Biochemist: The target is protein E6 from human papillomavirus 19: MANAQATEEEIEIVEEGTTAPQVTEPPLPATIAGLAALLEIPLDDCLVPCNFCGKFLSHLEACEFDDKRLSLIWKGHLVYACCRWCCTATATFEFNEFYEHTVTGREIEFVTGKSVFDIDVRCQNCMRYLDSIEKLDICGRRLPFHKVRDSWKGICRLCKHFYNDW

The starting minibinder is: MTLAEELLELGKRRYIPLESREEMRRIVRSIFRDVRRMNEEEGKNVIANQLPLRDPEGRDYLLAAVVPLEESGAVVGPVPEVASPEDLRRLLGQ

In silico complex, binder last:
Amino acid sequence: MANAQATEEEIEIVEEGTTAPQVTEPPLPATIAGLAALLEIPLDDCLVPCNFCGKFLSHLEACEFDDKRLSLIWKGHLVYACCRWCCTATATFEFNEFYEHTVTGREIEFVTGKSVFDIDVRCQNCMRYLDSIEKLDICGRRLPFHKVRDSWKGICRLCKHFYNDW
Amino acid sequence: MTLAEELLELGKRRYIPLESREEMRRIVRSIFRDVRRMNEEEGKNVIANQLPLRDPEGRDYLLAAVVPLEESGAVVGPVPEVASPEDLRRLLGQ
């Protein structure tokens, strides 16, 4: 009775299949914070692997993933995210595969019929959404906005160092 | 043997009946802690996925799996060569 060397509390495991309970699946969360909340654990304890490299995202990378408004990839009940490096590689892949055309500065307002403040723009390098100041800077300096499939791309303040003459 | 190690050996998703929310949190943290240890200290390359479920009678379960990365459905490799349009759409919430 008093064996303190025992393994953790014995847990009943029910196999999936004909013996599996008939359960109702909750809505699958789209964010890492949502997954951590569903599991009722701190974000720091929630391990999500990158779909492309297999490494678990660090806490900072998990925060960045959610801040970019990226969505978790669910393959059945297995869940994946995208680490910082693979997100950059994915952004580059998306740009090269789906690039359509480029406008400069405030031309984006003429071609879309929208104020630049109402146009969502992601960074072509890291996928972070550009804020209003970044979009105004692009407009004022007559820098490019690229149409990539269903989205607009520019360069965020963090990535502009990779594009020196911009 | 820890629960994460048992799940890895079984190689399939399992439904773990839960008596309380406290038990769920304890099991969830234990599985993730052990998976981290397996990869960082034992040189394994495994992942864990965990999802709380409820049956029609209101009984709670944790659906859990611990699998090698190569059996997980992840497409490990250089993104330009392995990216799928479906993965990209899902990543962008489309």

Every structure and binding outcome we discuss comes from computational prediction rather than measurement. What does the binder mutation R21N do?

Structural biologist: Arg21 forms a salt bridge with target Glu40. Predicted affinity probably decreases, so the starting design remains our template. Asn21 still hydrogen-bonds to Glu40, but a neutral amide may be a weak substitute for a charge pair.

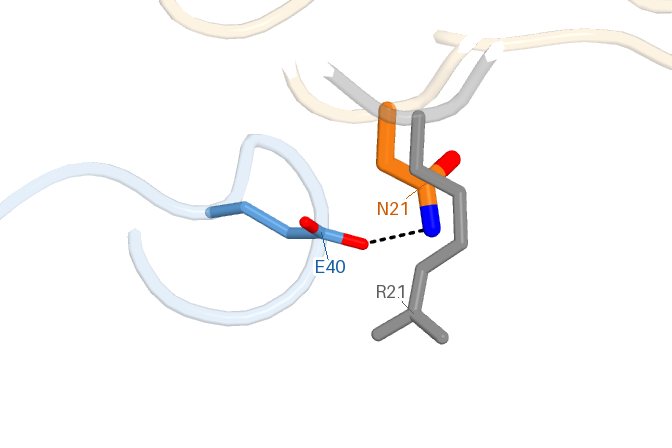
R21N beside target Glu40, with the old side chain gray, the new one orange and the target blue. Here and below, any dashes link polar atoms that lie close in one sampled model; the text counts only contacts that most of the models share.

Biochemist: What about V75A+P85E?

Structural biologist: Loop residue Val75 makes a backbone hydrogen bond with target Asn51, while Pro85, in helix 3, has no steady partner. The modelled interface improves, and this mutant becomes the template. Ala75 keeps the bond, and Glu85 gains a salt bridge with target Arg149. That bridge is a plausible cause, though neither mutation is tested alone.

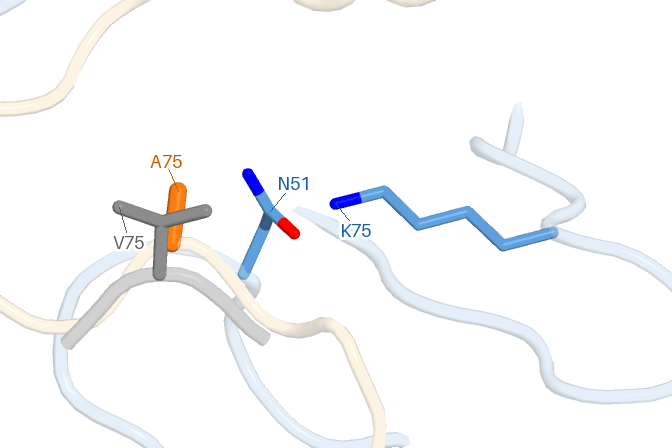
V75A with target Asn51 and Lys75.

Biochemist: And R13E+V76R?

Structural biologist: Arg13 pairs with target Glu16 and hydrogen-bonds to His77; Val76 rests against target Cys53. Predicted affinity is about unchanged, and the template stays. Glu13 loses the salt bridge but holds His77, and Arg76 bonds backbone to backbone with target Phe52, perhaps offsetting the loss.

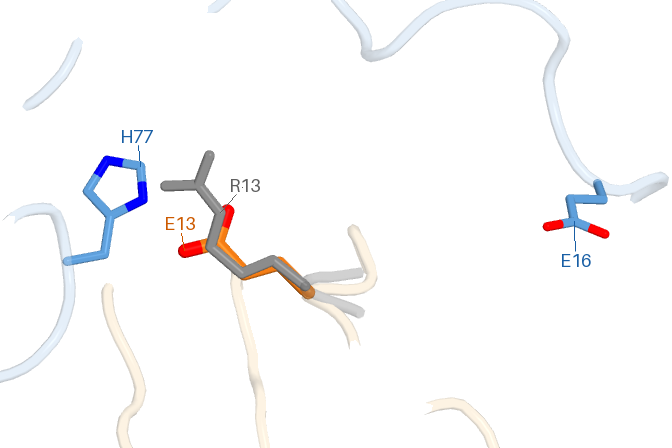
R13E with target Glu16 and His77.

Biochemist: How does S72A+P80R fare?

Structural biologist: Ser72 hydrogen-bonds through its backbone to target Tyr80, and Pro80 lies against target Phe93. The pair is predicted to be tolerated, but is not kept. Arg80 only grazes Phe93, while Ala72 preserves the backbone bond, which presumably needs no serine hydroxyl.

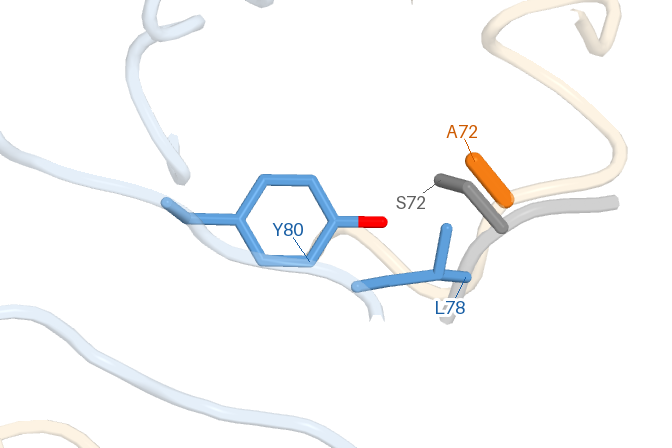
S72A with target Leu78 and Tyr80.

Biochemist: What happens with Y15F?

Structural biologist: Tyr15, in strand 1, pairs with the backbone of target Val14 and touches Glu16, Ala20 and Pro21. The modelled interface is no better or worse, so tyrosine stays. Phe15 contacts target Ile11, Ile13, Val14, Ala20 and Val23, apparently trading a hydrogen bond for comparable nonpolar packing.

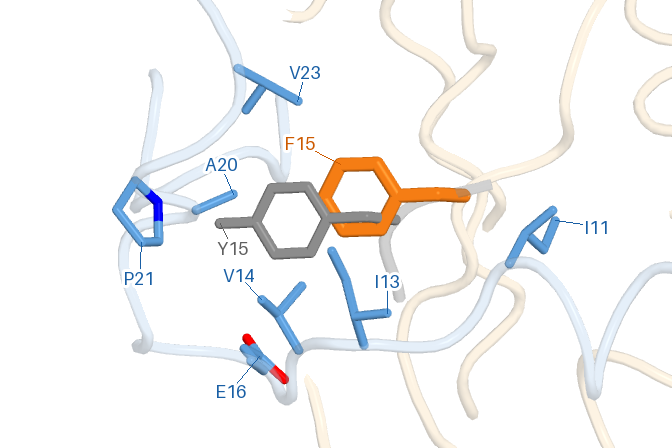
Y15F among target Ile11, Ile13, Val14, Glu16, Ala20, Pro21 and Val23.

Biochemist: What of M1N+V28Y+L53T+L88T?

Structural biologist: Met1 has no steady contact. Val28 touches target Leu39 and Ile41, Leu53 meets target Val23 and Glu25, and Leu88 meets target Phe93. This is a far poorer predicted binder, and it is dropped. Those contacts persist, Asn1 brushes target Glu8, and Tyr28 and Thr88 add hydrogen bonds to the target's Leu47 backbone and Arg149, respectively. The contacts don't explain the fall, though a bulky tyrosine or polar threonines may suit these largely nonpolar sites badly.

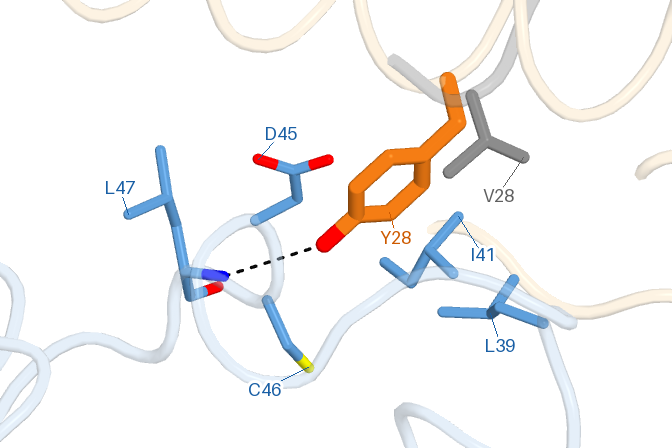
V28Y with target Leu39, Ile41 and Leu47.

Biochemist: And R90L?

Structural biologist: Arg90, in helix 3, leans on target Ile73. Predicted affinity holds level, leaving the template as it is. Leu90 touches the same residue, suggesting that hydrocarbon contact is enough here.

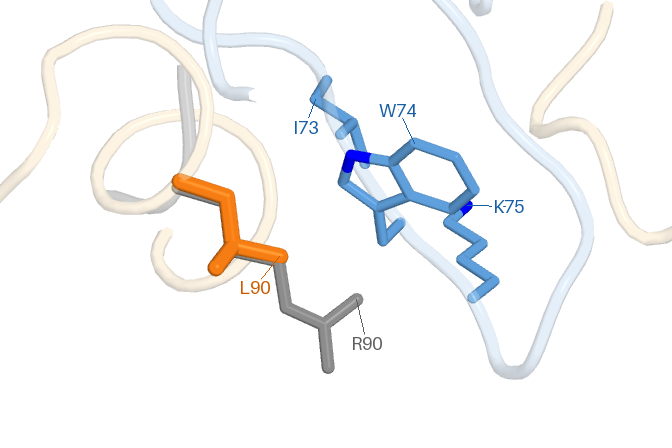
R90L with target Ile73, Trp74 and Lys75.

Biochemist: What does R25K+Y61D+G77M+L91I do?

Structural biologist: Arg25 bridges to target Glu40, Tyr61 covers target Pro21 and Val23, and Gly77 bonds to the backbone of target Phe52. Leu91 nestles among target Phe65, Leu70, Ile73 and Cys82. The combination is predicted to be severely damaging and is discarded. No reliable bound arrangement emerges, so new contacts can't be read. Losing an aromatic ring, enlarging a glycine or changing the branching within a pocket could each contribute.

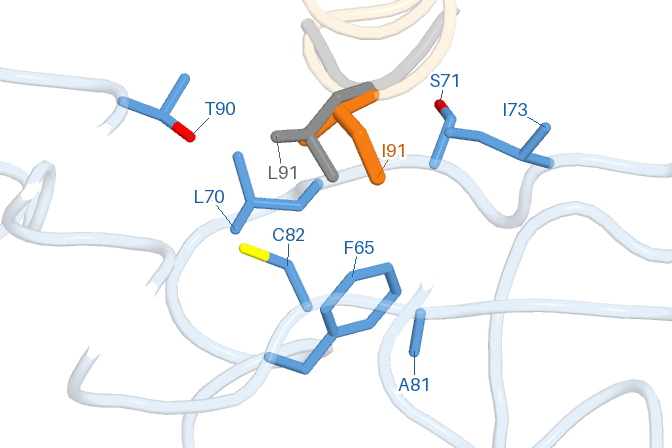
L91I with target Phe65, Leu70, Ser71, Ile73 and Cys82.

Biochemist: How about L88V?

Structural biologist: Leu88 sits against target Phe93. Valine is predicted to be tolerated, without displacing the template. It reaches target Phe93 and Glu94, so a smaller hydrophobic side chain seems sufficient.

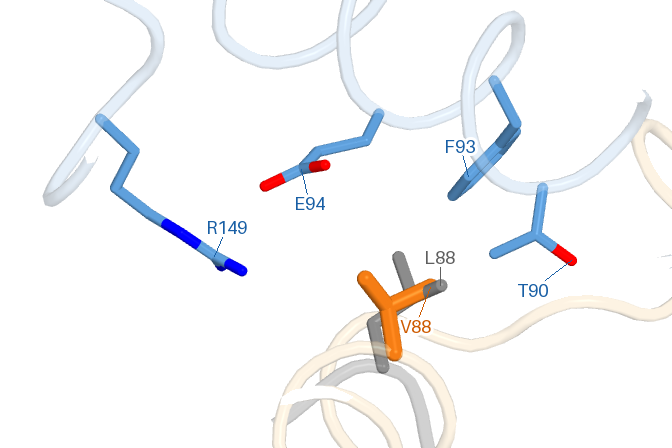
L88V with target Thr90, Phe93, Glu94 and Arg149.

Biochemist: And F32I+N49Y?

Structural biologist: Phe32, in helix 2, spans target Leu39, Ile41, Cys46 and Leu47. Asn49, in strand 2, touches target Leu78 and bonds to the Val79 backbone. Predicted affinity decreases, and the template stands. Ile32 retains only Leu47, while Tyr49 contacts target Ile11, Leu78, Val79 and Tyr80. Lost coverage of the hydrophobic patch is a likely cost, although tyrosine's bulk may also matter.

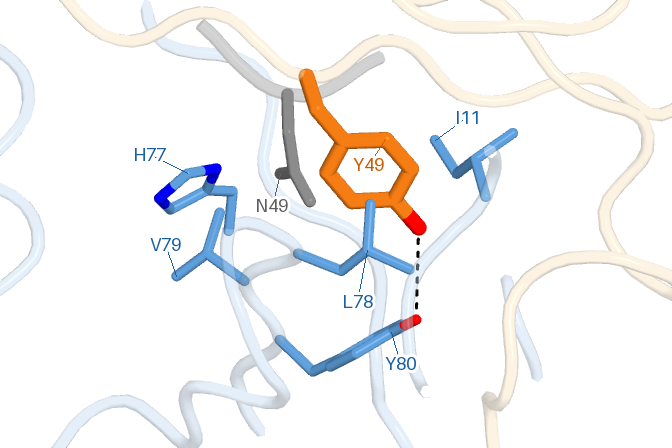
N49Y with target Ile11, Leu78, Val79 and Tyr80.

Biochemist: What comes of R13D+R36W+D55N+G77Y?

Structural biologist: Arg13 engages target Glu16 and His77, Arg36 touches target Leu47, Asp55 touches target Val23, and Gly77 has its backbone bond to target Phe52. The modelled interface deteriorates, so none is kept. Asp13 holds only His77, while Trp36 and Asn55 keep their partners. Tyr77 loses the backbone bond, which may mean the loop needs glycine there, though that mutation is not isolated.

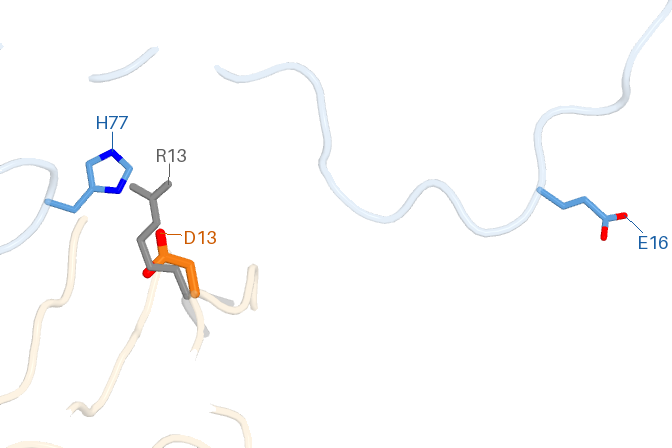
R13D with target Glu16 and His77.

Biochemist: What about V76L?

Structural biologist: Val76 contacts target Cys53. Predicted affinity increases slightly, making this the template. Leu76 forms a backbone bond with target Asn51, and binder Ala75 now presses against target Phe52. The benefit may come from how the loop settles.

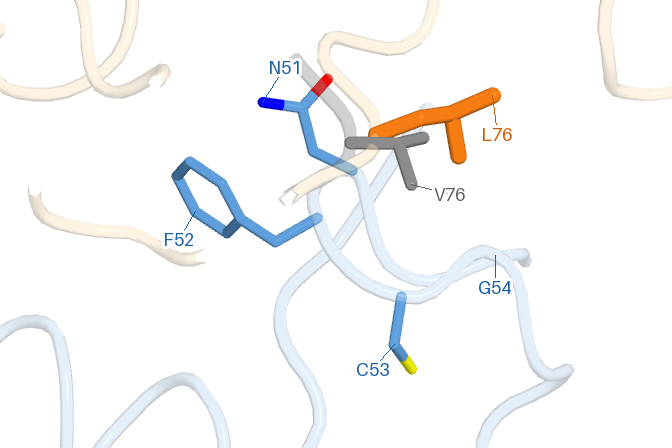
V76L with target Asn51, Phe52, Cys53 and Gly54.

Biochemist: How does E6R+R13E+N49A+L53V fare?

Structural biologist: Glu6, in helix 1, has no steady partner, and Arg13 engages target Glu16 and His77. Asn49 now meets target His77 and Leu78, and Leu53 touches target Val23 and Glu25. The set is predicted to be slightly advantageous and joins the template. Arg6 hydrogen-bonds to the backbone of target Glu8, Glu9 and Ile11 and lies against Ile13. Glu13 keeps only His77, while Ala49 and Val53 retain their neighbors. Arginine plausibly suits that acidic stretch, but the gain belongs to the group.

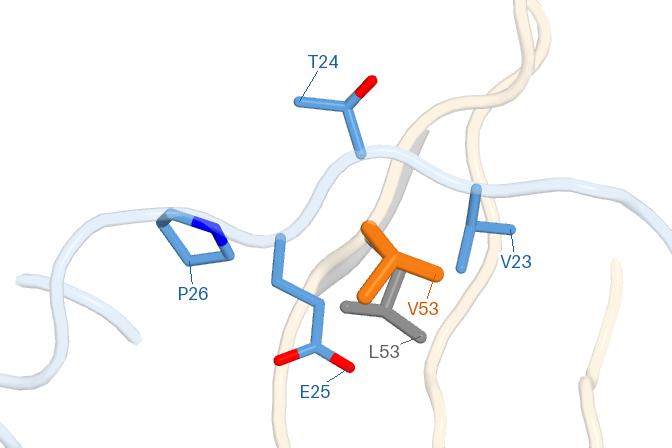
L53V with target Val23, Thr24, Glu25 and Pro26.

Biochemist: And F32Y+D34A+R54E+D87E?

Structural biologist: Phe32 covers its hydrophobic patch, and Asp34 sits near the like-charged target Glu8. Arg54 pairs with the backbone of target Thr24, and Asp87 engages target Asn51 and Lys75. This is an equivalent predicted binder, and it is not adopted. Ala34 removes the apparent repulsion, and the other replacements keep their contacts, probably because the ring, backbone and acidic group involved all survive.

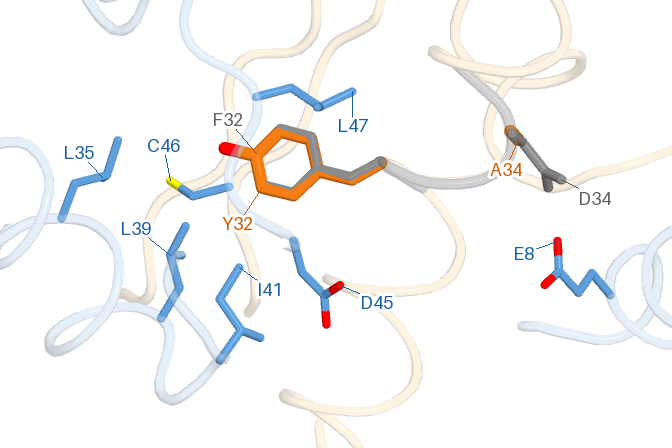
F32Y+D34A with target Glu8, Leu39, Ile41, Cys46 and Leu47.

Biochemist: What does E13P+E40D+R54K+L76P do?

Structural biologist: Glu13 contacts target His77, and binder Glu40 has no steady partner. Arg54 and Leu76 make backbone bonds to target Thr24 and Asn51, respectively. Predicted affinity scarcely moves, and the template stays. Lys54 keeps its bond, Pro13 skims target Glu16, and Asp40 and Pro76 make no lasting contact. The contacts don't explain why the losses cost so little.

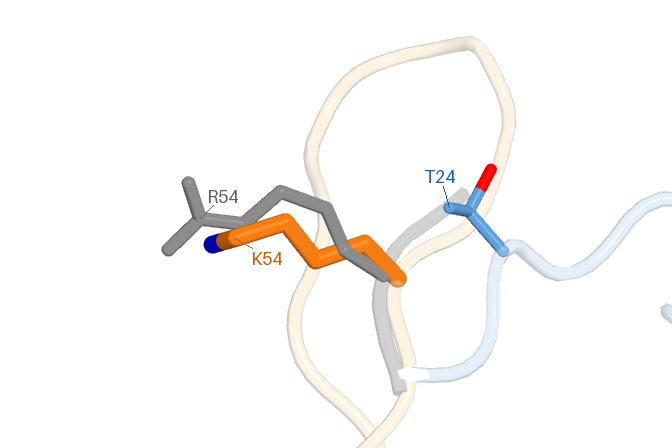
R54K with target Thr24.

Biochemist: Which design comes out best overall?

Structural biologist: The one carrying E6R+R13E+N49A+L53V+V75A+V76L+P85E, a far better predicted binder than the start, with a confidently modelled interface: MTLAERLLELGKERYIPLESREEMRRIVRSIFRDVRRMNEEEGKNVIAAQLPVRDPEGRDYLLAAVVPLEESGAALGPVPEVASEEDLRRLLGQ

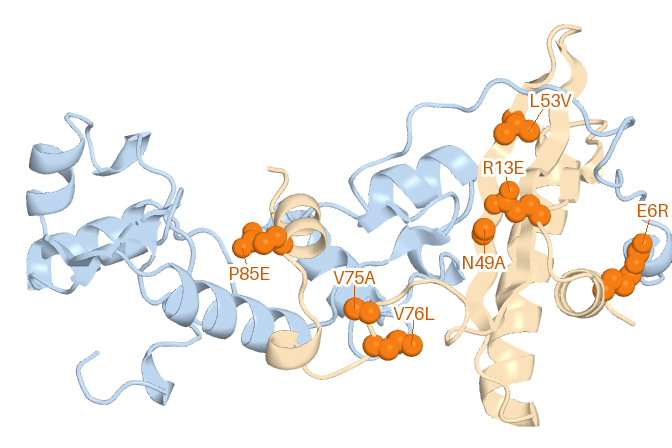
The final complex, with the target pale blue, the binder pale orange and side chains that differ from the start as orange spheres.

Biochemist: So what does this target want from a binder?

Structural biologist: The predictions favor nonpolar anchors: an aromatic ring at binder position 32 and compact Val28 over target Leu39 and Ile41, Leu91 in the pocket around target Phe65, and leucine or valine at 88 against target Phe93. They also favor a loop at binder positions 75 to 77 whose backbone meets target Asn51 and Phe52.

Around these, the preferred design offers complementary charges: Arg21 and Arg25 for target Glu40, Glu85 for target Arg149, an acid at 87 for target Lys75, and Arg6 beside the target's acidic N-terminal stretch. Binder positions 13, 54, 76 and 90 appear more permissive.

The predictions argue against removing the charge at 21, losing the ring at 32, replacing Gly77 with something bulky, or putting large or polar groups into snug nonpolar sites. The first of these cautions is tentative, and the others are inferred from combined mutations.